# Side-chain substitutions in a minibinder against prolactin-inducible protein

This site on human prolactin-inducible protein posed a mixed chemical problem: a binder had to satisfy the backbone of an exposed β-strand, cover hydrophobic side chains and accommodate nearby arginines. All structures and effects of sequence changes described here were computed predictions, not measurements.

Target sequence: QDNTRKIIIKNFDIPKSVRPNDEVTAVLAVQTELKECMVVKTYLISSIPLQGAFNYKYTACLCDDNPKTFYWDFYTNRTVQIAAVVDVIRELGICPDDAAVIPIKNNRFYTIEILKVE

Starting minibinder, 81 residues: SIKGEILVGNFRITYEATLQDDGETVDVDFNIYLTEDGKESNVEADRLTTKTKDIDEIEEQLIVILELTFPEQVARWKELQ

This is the structural model for those sequences.
Amino acid sequence: QDNTRKIIIKNFDIPKSVRPNDEVTAVLAVQTELKECMVVKTYLISSIPLQGAFNYKYTACLCDDNPKTFYWDFYTNRTVQIAAVVDVIRELGICPDDAAVIPIKNNRFYTIEILKVE
Amino acid sequence: SIKGEILVGNFRITYEATLQDDGETVDVDFNIYLTEDGKESNVEADRLTTKTKDIDEIEEQLIVILELTFPEQVARWKELQ
Repeated sequence: QDNTRKIIIKNFDIPKSVRPNDEVTAVLAVQTELKECMVVKTYLISSIPLQGAFNYKYTACLCDDNPKTFYWDFYTNRTVQIAAVVDVIRELGICPDDAAVIPIKNNRFYTIEILKVE
Repeated sequence: SIKGEILVGNFRITYEATLQDDGETVDVDFNIYLTEDGKESNVEADRLTTKTKDIDEIEEQLIVILELTFPEQVARWKELQ
């Protein structure tokens, strides 16, 4: 298939456990091996509804010389499974000169962590 | 690489797990198929990246993705178990 790693999730860091309503920062680091840029949309999804900044969705121009890191600050009082999602999308005005590609397939990438509330 | 299949209610998940050159990261290419009224359709064709090499854990993570993307259908299946 396609051997070039167009989206590499380097890290998805969240604390393994927190106290109820501790402030949590989730950190997603993404890079590409493609020599072309892509417009990426990054967001979190969770096993229970979470409010506030957890729901913020980033849009960025991802190029091989410019890895990106995304941050979410949120609170929860319940243990939750959280997936980080990277979508490769079509959107004008994000990459310089709209010089971005969208691969024909494999345009959504997931990684999952659990946040335990103790 | 290791290929596998999971059946969860009306869903069928197929996957291929490939250990990357760093010896720590596994990319899992997967498809989710849903059967409705005797017809099966491919509803997802995506990639999971994980730090586990344990196939049982990978399958658990794929089921989590299924739960996150089709929560009502998976909840109904669990009630029928």

At the start, binder strand 4 paired with the target backbone at R108, Y110 and T111, while helix 1 lay against target I45, S47, Q81, Y110 and I112. Each trial was built on and compared with the baseline, the best design up to that point. Residues belong to the binder unless labeled as the target's.

## Trial 1: Q20→G, E24→K and D46→N

Together, Q20→G, E24→K and D46→N were computed to be slightly unfavorable, and the baseline stood. Glycine removed the hydrogen bond from loop residue Q20 to target R5, while position 24 made no steady contact. On strand 4, N46 still rested against target R108 but left target Y110, which E44 engaged instead. The lost loop contact may have contributed, although no substitution was isolated.

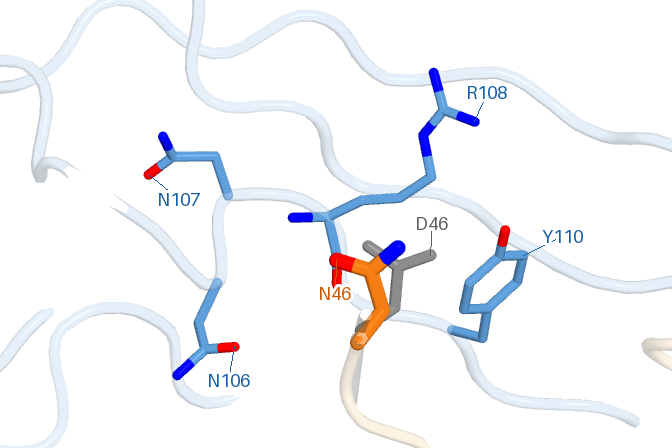
D46→N, with the old side chain in gray, the new one in orange and target N106, N107, R108 and Y110 in blue. Only one of the repeated predictions is pictured each time, with dashes for its possible hydrogen bonds; a bond that most other predictions lack is treated as absent in the text.

## Trial 2: V64→L

V64→L was predicted to be slightly deleterious and was dropped. On helix 1, leucine met target Q81 and I112 just as valine had, so its extra carbon reached no new partner. Elsewhere, the salt bridge between D27 and target R5 disappeared, a possible source of the small penalty.

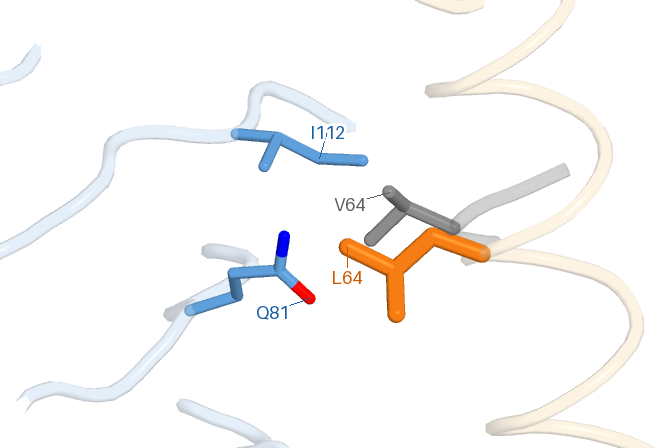
V64→L beside target Q81 and I112.

## Trial 3: A45→S, D46→N and T69→N

The combination of A45→S, D46→N and T69→N was computed to be favorable and became the baseline. N46 gave up packing against target Y110 and hydrogen-bonded to the backbone of target R108, while E44 gained a hydrogen bond to target Y110. S45 on strand 4 and N69 on helix 1 only grazed the target. Unlike aspartate, asparagine can donate a side-chain hydrogen bond, which may have helped, but it had brought no net gain among the substitutions of trial 1.

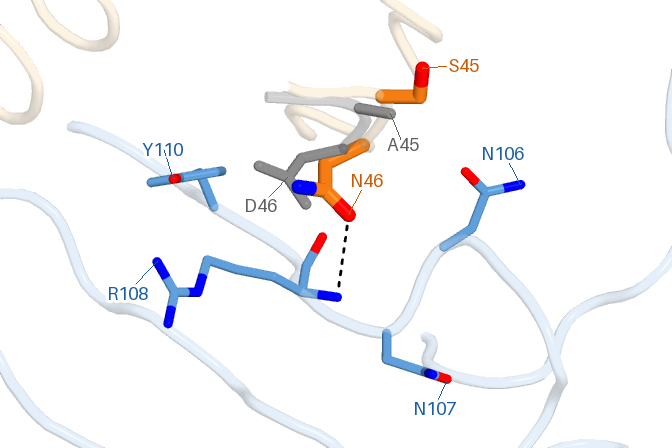
D46→N and A45→S near target N106, N107, R108 and Y110.

## Trial 4: Q20→G and N46→D

Pairing Q20→G with N46→D was predicted to be deleterious, so neither was kept. Glycine again abandoned target R5. Aspartate regained packing against target Y110 but lost the hydrogen bond to the target R108 backbone, and a restored salt bridge from E44 to that arginine apparently did not compensate.

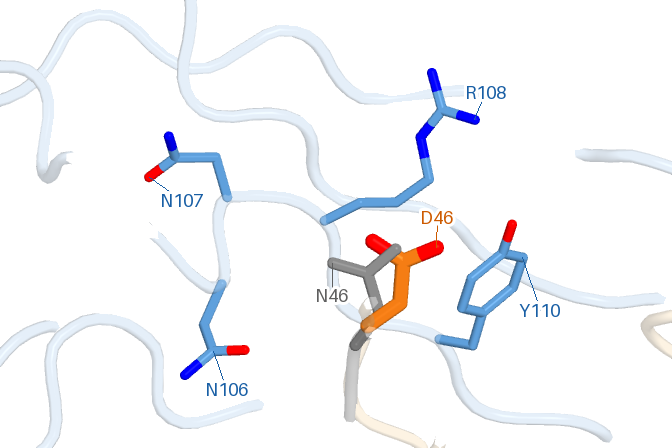
N46→D with target N106, N107, R108 and Y110.

## Trial 5: Q61→K

Q61→K was predicted to be beneficial and was carried forward. Glutamine on helix 1 had simply leaned on target I112; lysine preserved that contact and added a hydrogen bond to the same residue's backbone. Its long aliphatic stem and terminal amine probably suited a hydrophobic side chain next to an available carbonyl.

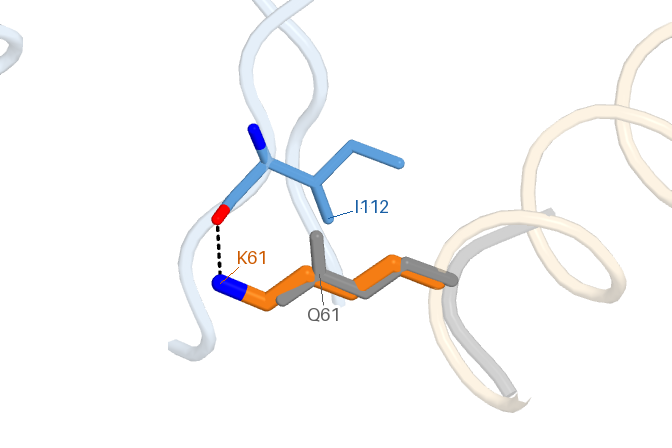
Q61→K beside target I112.

## Trial 6: T25→W, D27→R and N69→F

T25→W, D27→R and N69→F were computed to be strongly unfavorable and were discarded. The binder could no longer be placed reliably, leaving the new contacts unknown. D27 on strand 3 had formed a salt bridge with target R5, so arginine may have introduced repulsion. Large aromatics at positions 25 and 69, which had only brushed target R5 and Y110, could also have interfered.

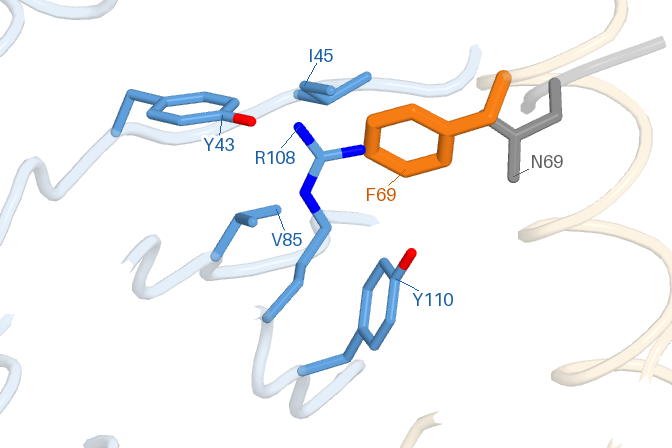
N69→F with target Y43, I45, V85, R108 and Y110.

## Trial 7: W77→F

The single substitution W77→F was predicted to be deleterious, and tryptophan stayed. Neither residue on helix 2 made steady contact with the target, yet N46 lost its hydrogen bond to the target R108 backbone and E44 its packing against target Y110. The smaller ring may have altered the binder's internal packing.

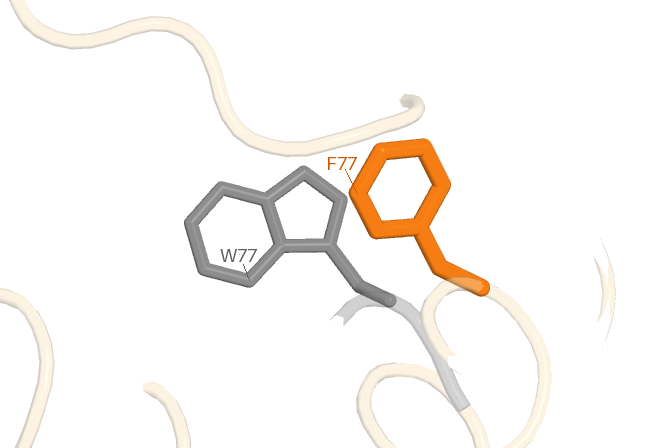
W77→F, with no target residue near enough to draw.

## Trial 8: S41→A and V64→F

S41→A with V64→F was computed to be strongly favorable, and both entered the baseline. Phenylalanine retained valine's contacts with target Q81 and I112 and extended to target S47. N46 also gained a hydrogen bond to the target N107 backbone. Because position 41 on strand 4 had no steady target contact, broader coverage by the ring seemed the likelier cause, though it was not tested alone.

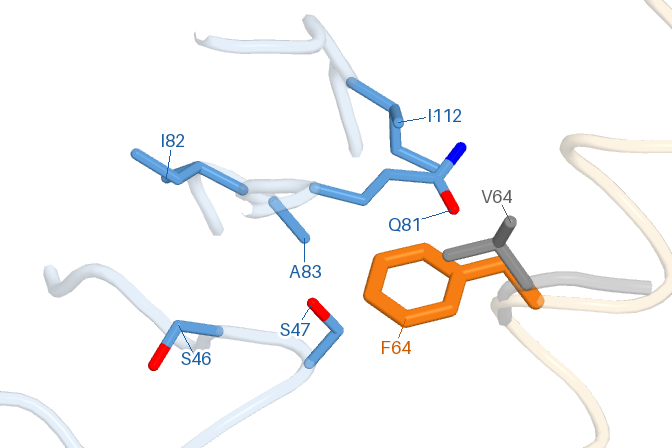
V64→F among target S46, S47, Q81, I82, A83 and I112.

## Trial 9: S1→N, D27→Y and E67→I

The set S1→N, D27→Y and E67→I was predicted to be roughly neutral and was not adopted. Tyrosine replaced the salt bridge to target R5 with a hydrogen bond, and R47 gained a hydrogen bond to target N3. Positions 1 and 67 remained off the interface. One polar contact may have stood in for another, or opposing effects may have canceled.

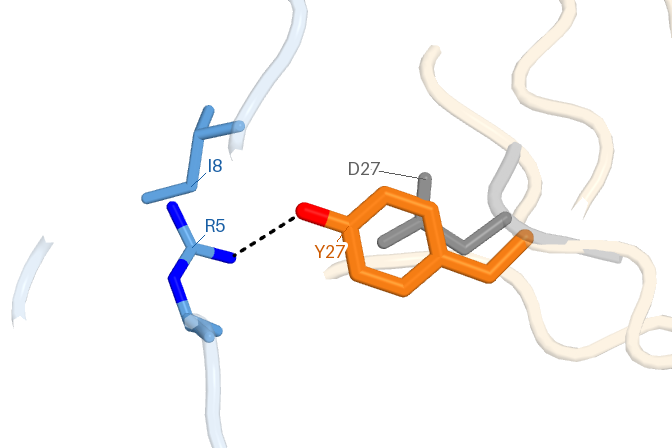
D27→Y near target R5 and I8.

## Trial 10: I2→K, K61→D and F64→L

Combined, I2→K, K61→D and F64→L were predicted to be about neutral, leaving the baseline unchanged. D61 still touched target I112 but lacked the hydrogen bond to its backbone, and L64 fell short of target S47. Position 2 made no steady contact. Although Q20 regained a hydrogen bond to target R5, the contacts did not readily explain why these losses were tolerated.

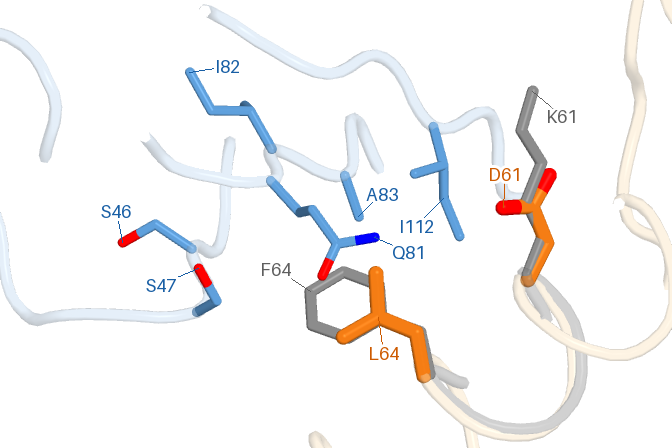
F64→L and K61→D with target S46, S47, Q81, I82, A83 and I112.

## Trial 11: S45→A, N46→D and F64→L

S45→A, N46→D and F64→L were computed to be highly unfavorable and were rejected. Leucine again lost target S47, and aspartate forfeited the hydrogen bonds to the backbone of target N107 and R108, although A45 made a backbone hydrogen bond to target N106. Since F64→L had been tolerated in trial 10, the strand 4 changes were plausibly responsible, alone or together with leucine.

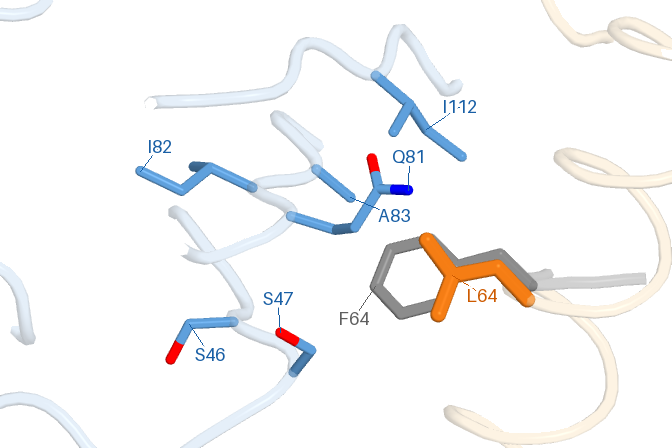
F64→L beside target S46, S47, Q81, I82, A83 and I112.

## Trial 12: S45→Y, N46→W and N69→I

Introducing S45→Y, N46→W and N69→I was predicted to be deleterious, and the baseline held. Y45 settled against target N106 and W46 against target R108 and Y110, while I69 stayed peripheral. The hydrogen bonds from N46 vanished, as did the salt bridge from D27 to target R5. Added bulk appeared to be a poor exchange for these polar contacts.

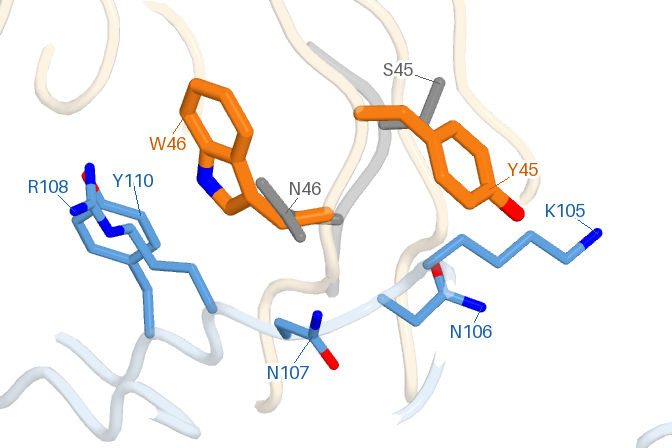
N46→W and S45→Y near target K105, N106, N107, R108 and Y110.

## Trial 13: T49→N, K61→V and I65→W

T49→N, K61→V and I65→W were predicted to be severely deleterious and were not retained. On strand 4, N49 left target I9 but added backbone pairing with target I112. V61 lost lysine's hydrogen bond while reaching target I114, and W65 kept isoleucine's partners, target Y110 and I112. The binder shifted, separating Q20 and D27 from target R5 and F30 from target Y110. Tryptophan may have crowded the interface, but its role was not isolated.

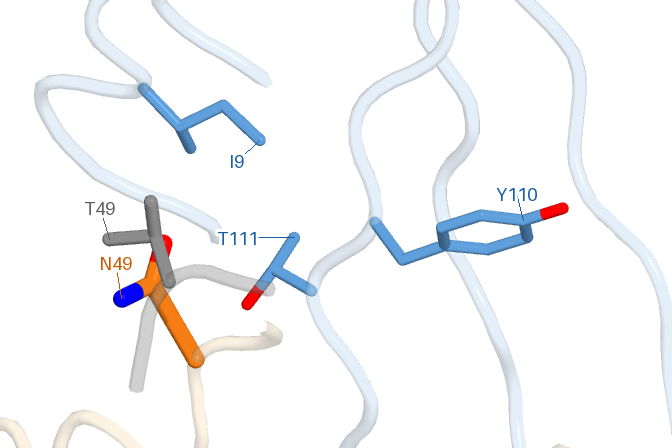
T49→N with target I9, Y110 and T111.

## Trial 14: E67→I

On its own, E67→I was computed to be unfavorable, so glutamate remained. This helix 1 position had no steady target contact with either side chain. T49 lost target I9, while T18 and D29 gained hydrogen bonds to target Q1, changes that offered no clear explanation.

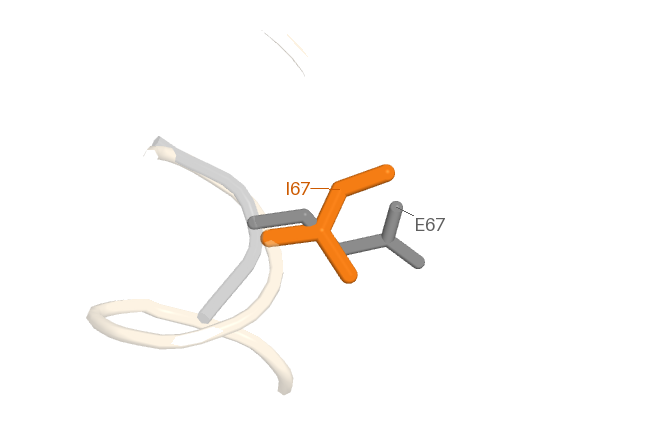
E67→I, with no target residue within drawing range.

## Trial 15: F64→S

F64→S was computed to be strongly unfavorable, and phenylalanine was retained. Serine hydrogen-bonded to target Q81 but surrendered the ring's packing against target S47, Q81 and I112. L48 also parted from target I112, and N46 lost its hydrogen bonds to the target backbone. Nonpolar bulk at position 64 therefore seemed to support the wider interface.

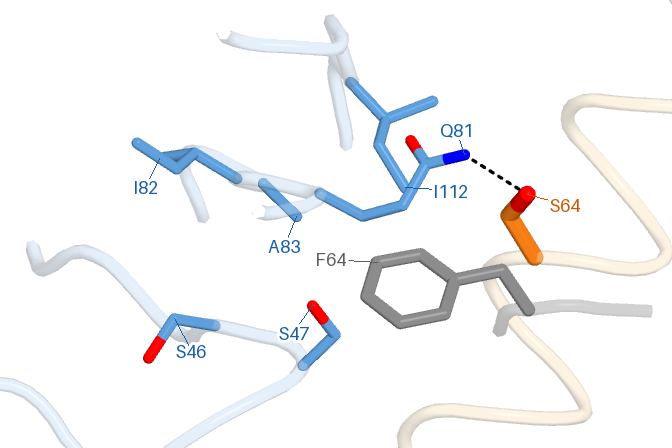
F64→S among target S46, S47, Q81, I82, A83 and I112.

## Trial 16: E36→L and E67→I

E36→L together with E67→I was predicted to be deleterious, and both were set aside. Neither position 36 on strand 3 nor position 67 steadily touched the target, before or after. F64 gained contact with target A83, but D27 lost its salt bridge to target R5. The penalty was presumably indirect, and E67→I alone could have accounted for it.

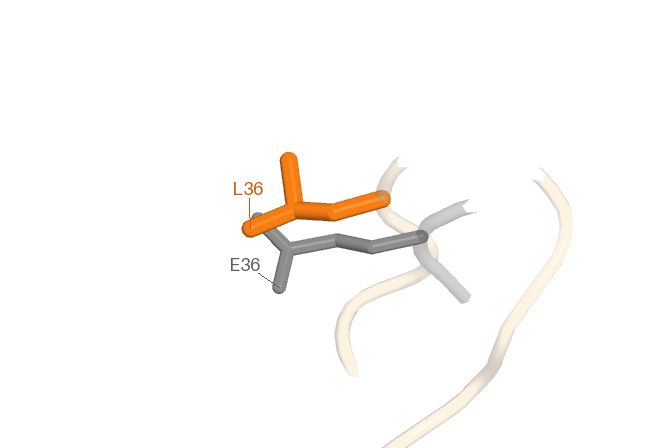
E36→L, with no target residue close enough to show.

## The resulting design

The best design came from trial 8 and carried S41→A, A45→S, D46→N, Q61→K, V64→F and T69→N. Relative to the start, this set was computed to be strongly favorable, and its interface was predicted with confidence.

Final sequence: SIKGEILVGNFRITYEATLQDDGETVDVDFNIYLTEDGKEANVESNRLTTKTKDIDEIEEKLIFILELNFPEQVARWKELQ

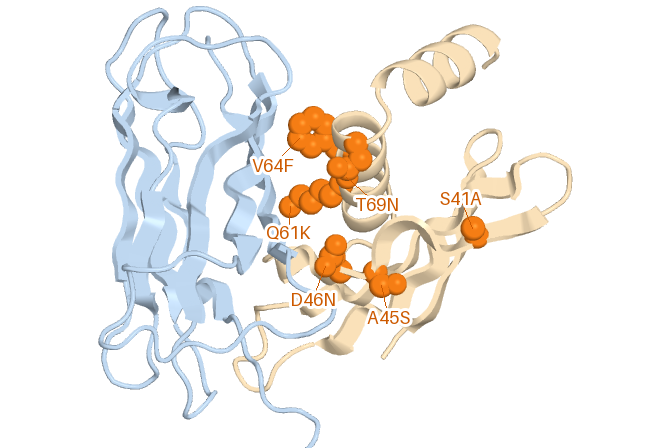
The whole final complex, with the target in pale blue, the binder in pale orange and side chains that differ from the start as orange spheres.

## What the predictions favored

The predictions favored a binder strand paired with target Y110 and T111 through the backbone at R47 and T49, with hydrophobic F30, L48, I65 and L68 covering target Y110, I112 and I45. Position 64 called for nonpolar bulk: phenylalanine reached target S47, whereas leucine was tolerated in only one combination. Around this core, the preferred design offered hydrogen-bond donors to the target backbone, asparagine at 46 and lysine at 61, although the lysine was replaceable in one setting. Target R5 was met by polar Q20 and D27.

The predictions disfavored serine at 64 and, away from the interface, phenylalanine at 77 and usually isoleucine at 67. On evidence from combined substitutions only, they also argued against glycine at 20, arginine at 27, aspartate or tryptophan at 46, and large aromatics at 25, 65 or 69.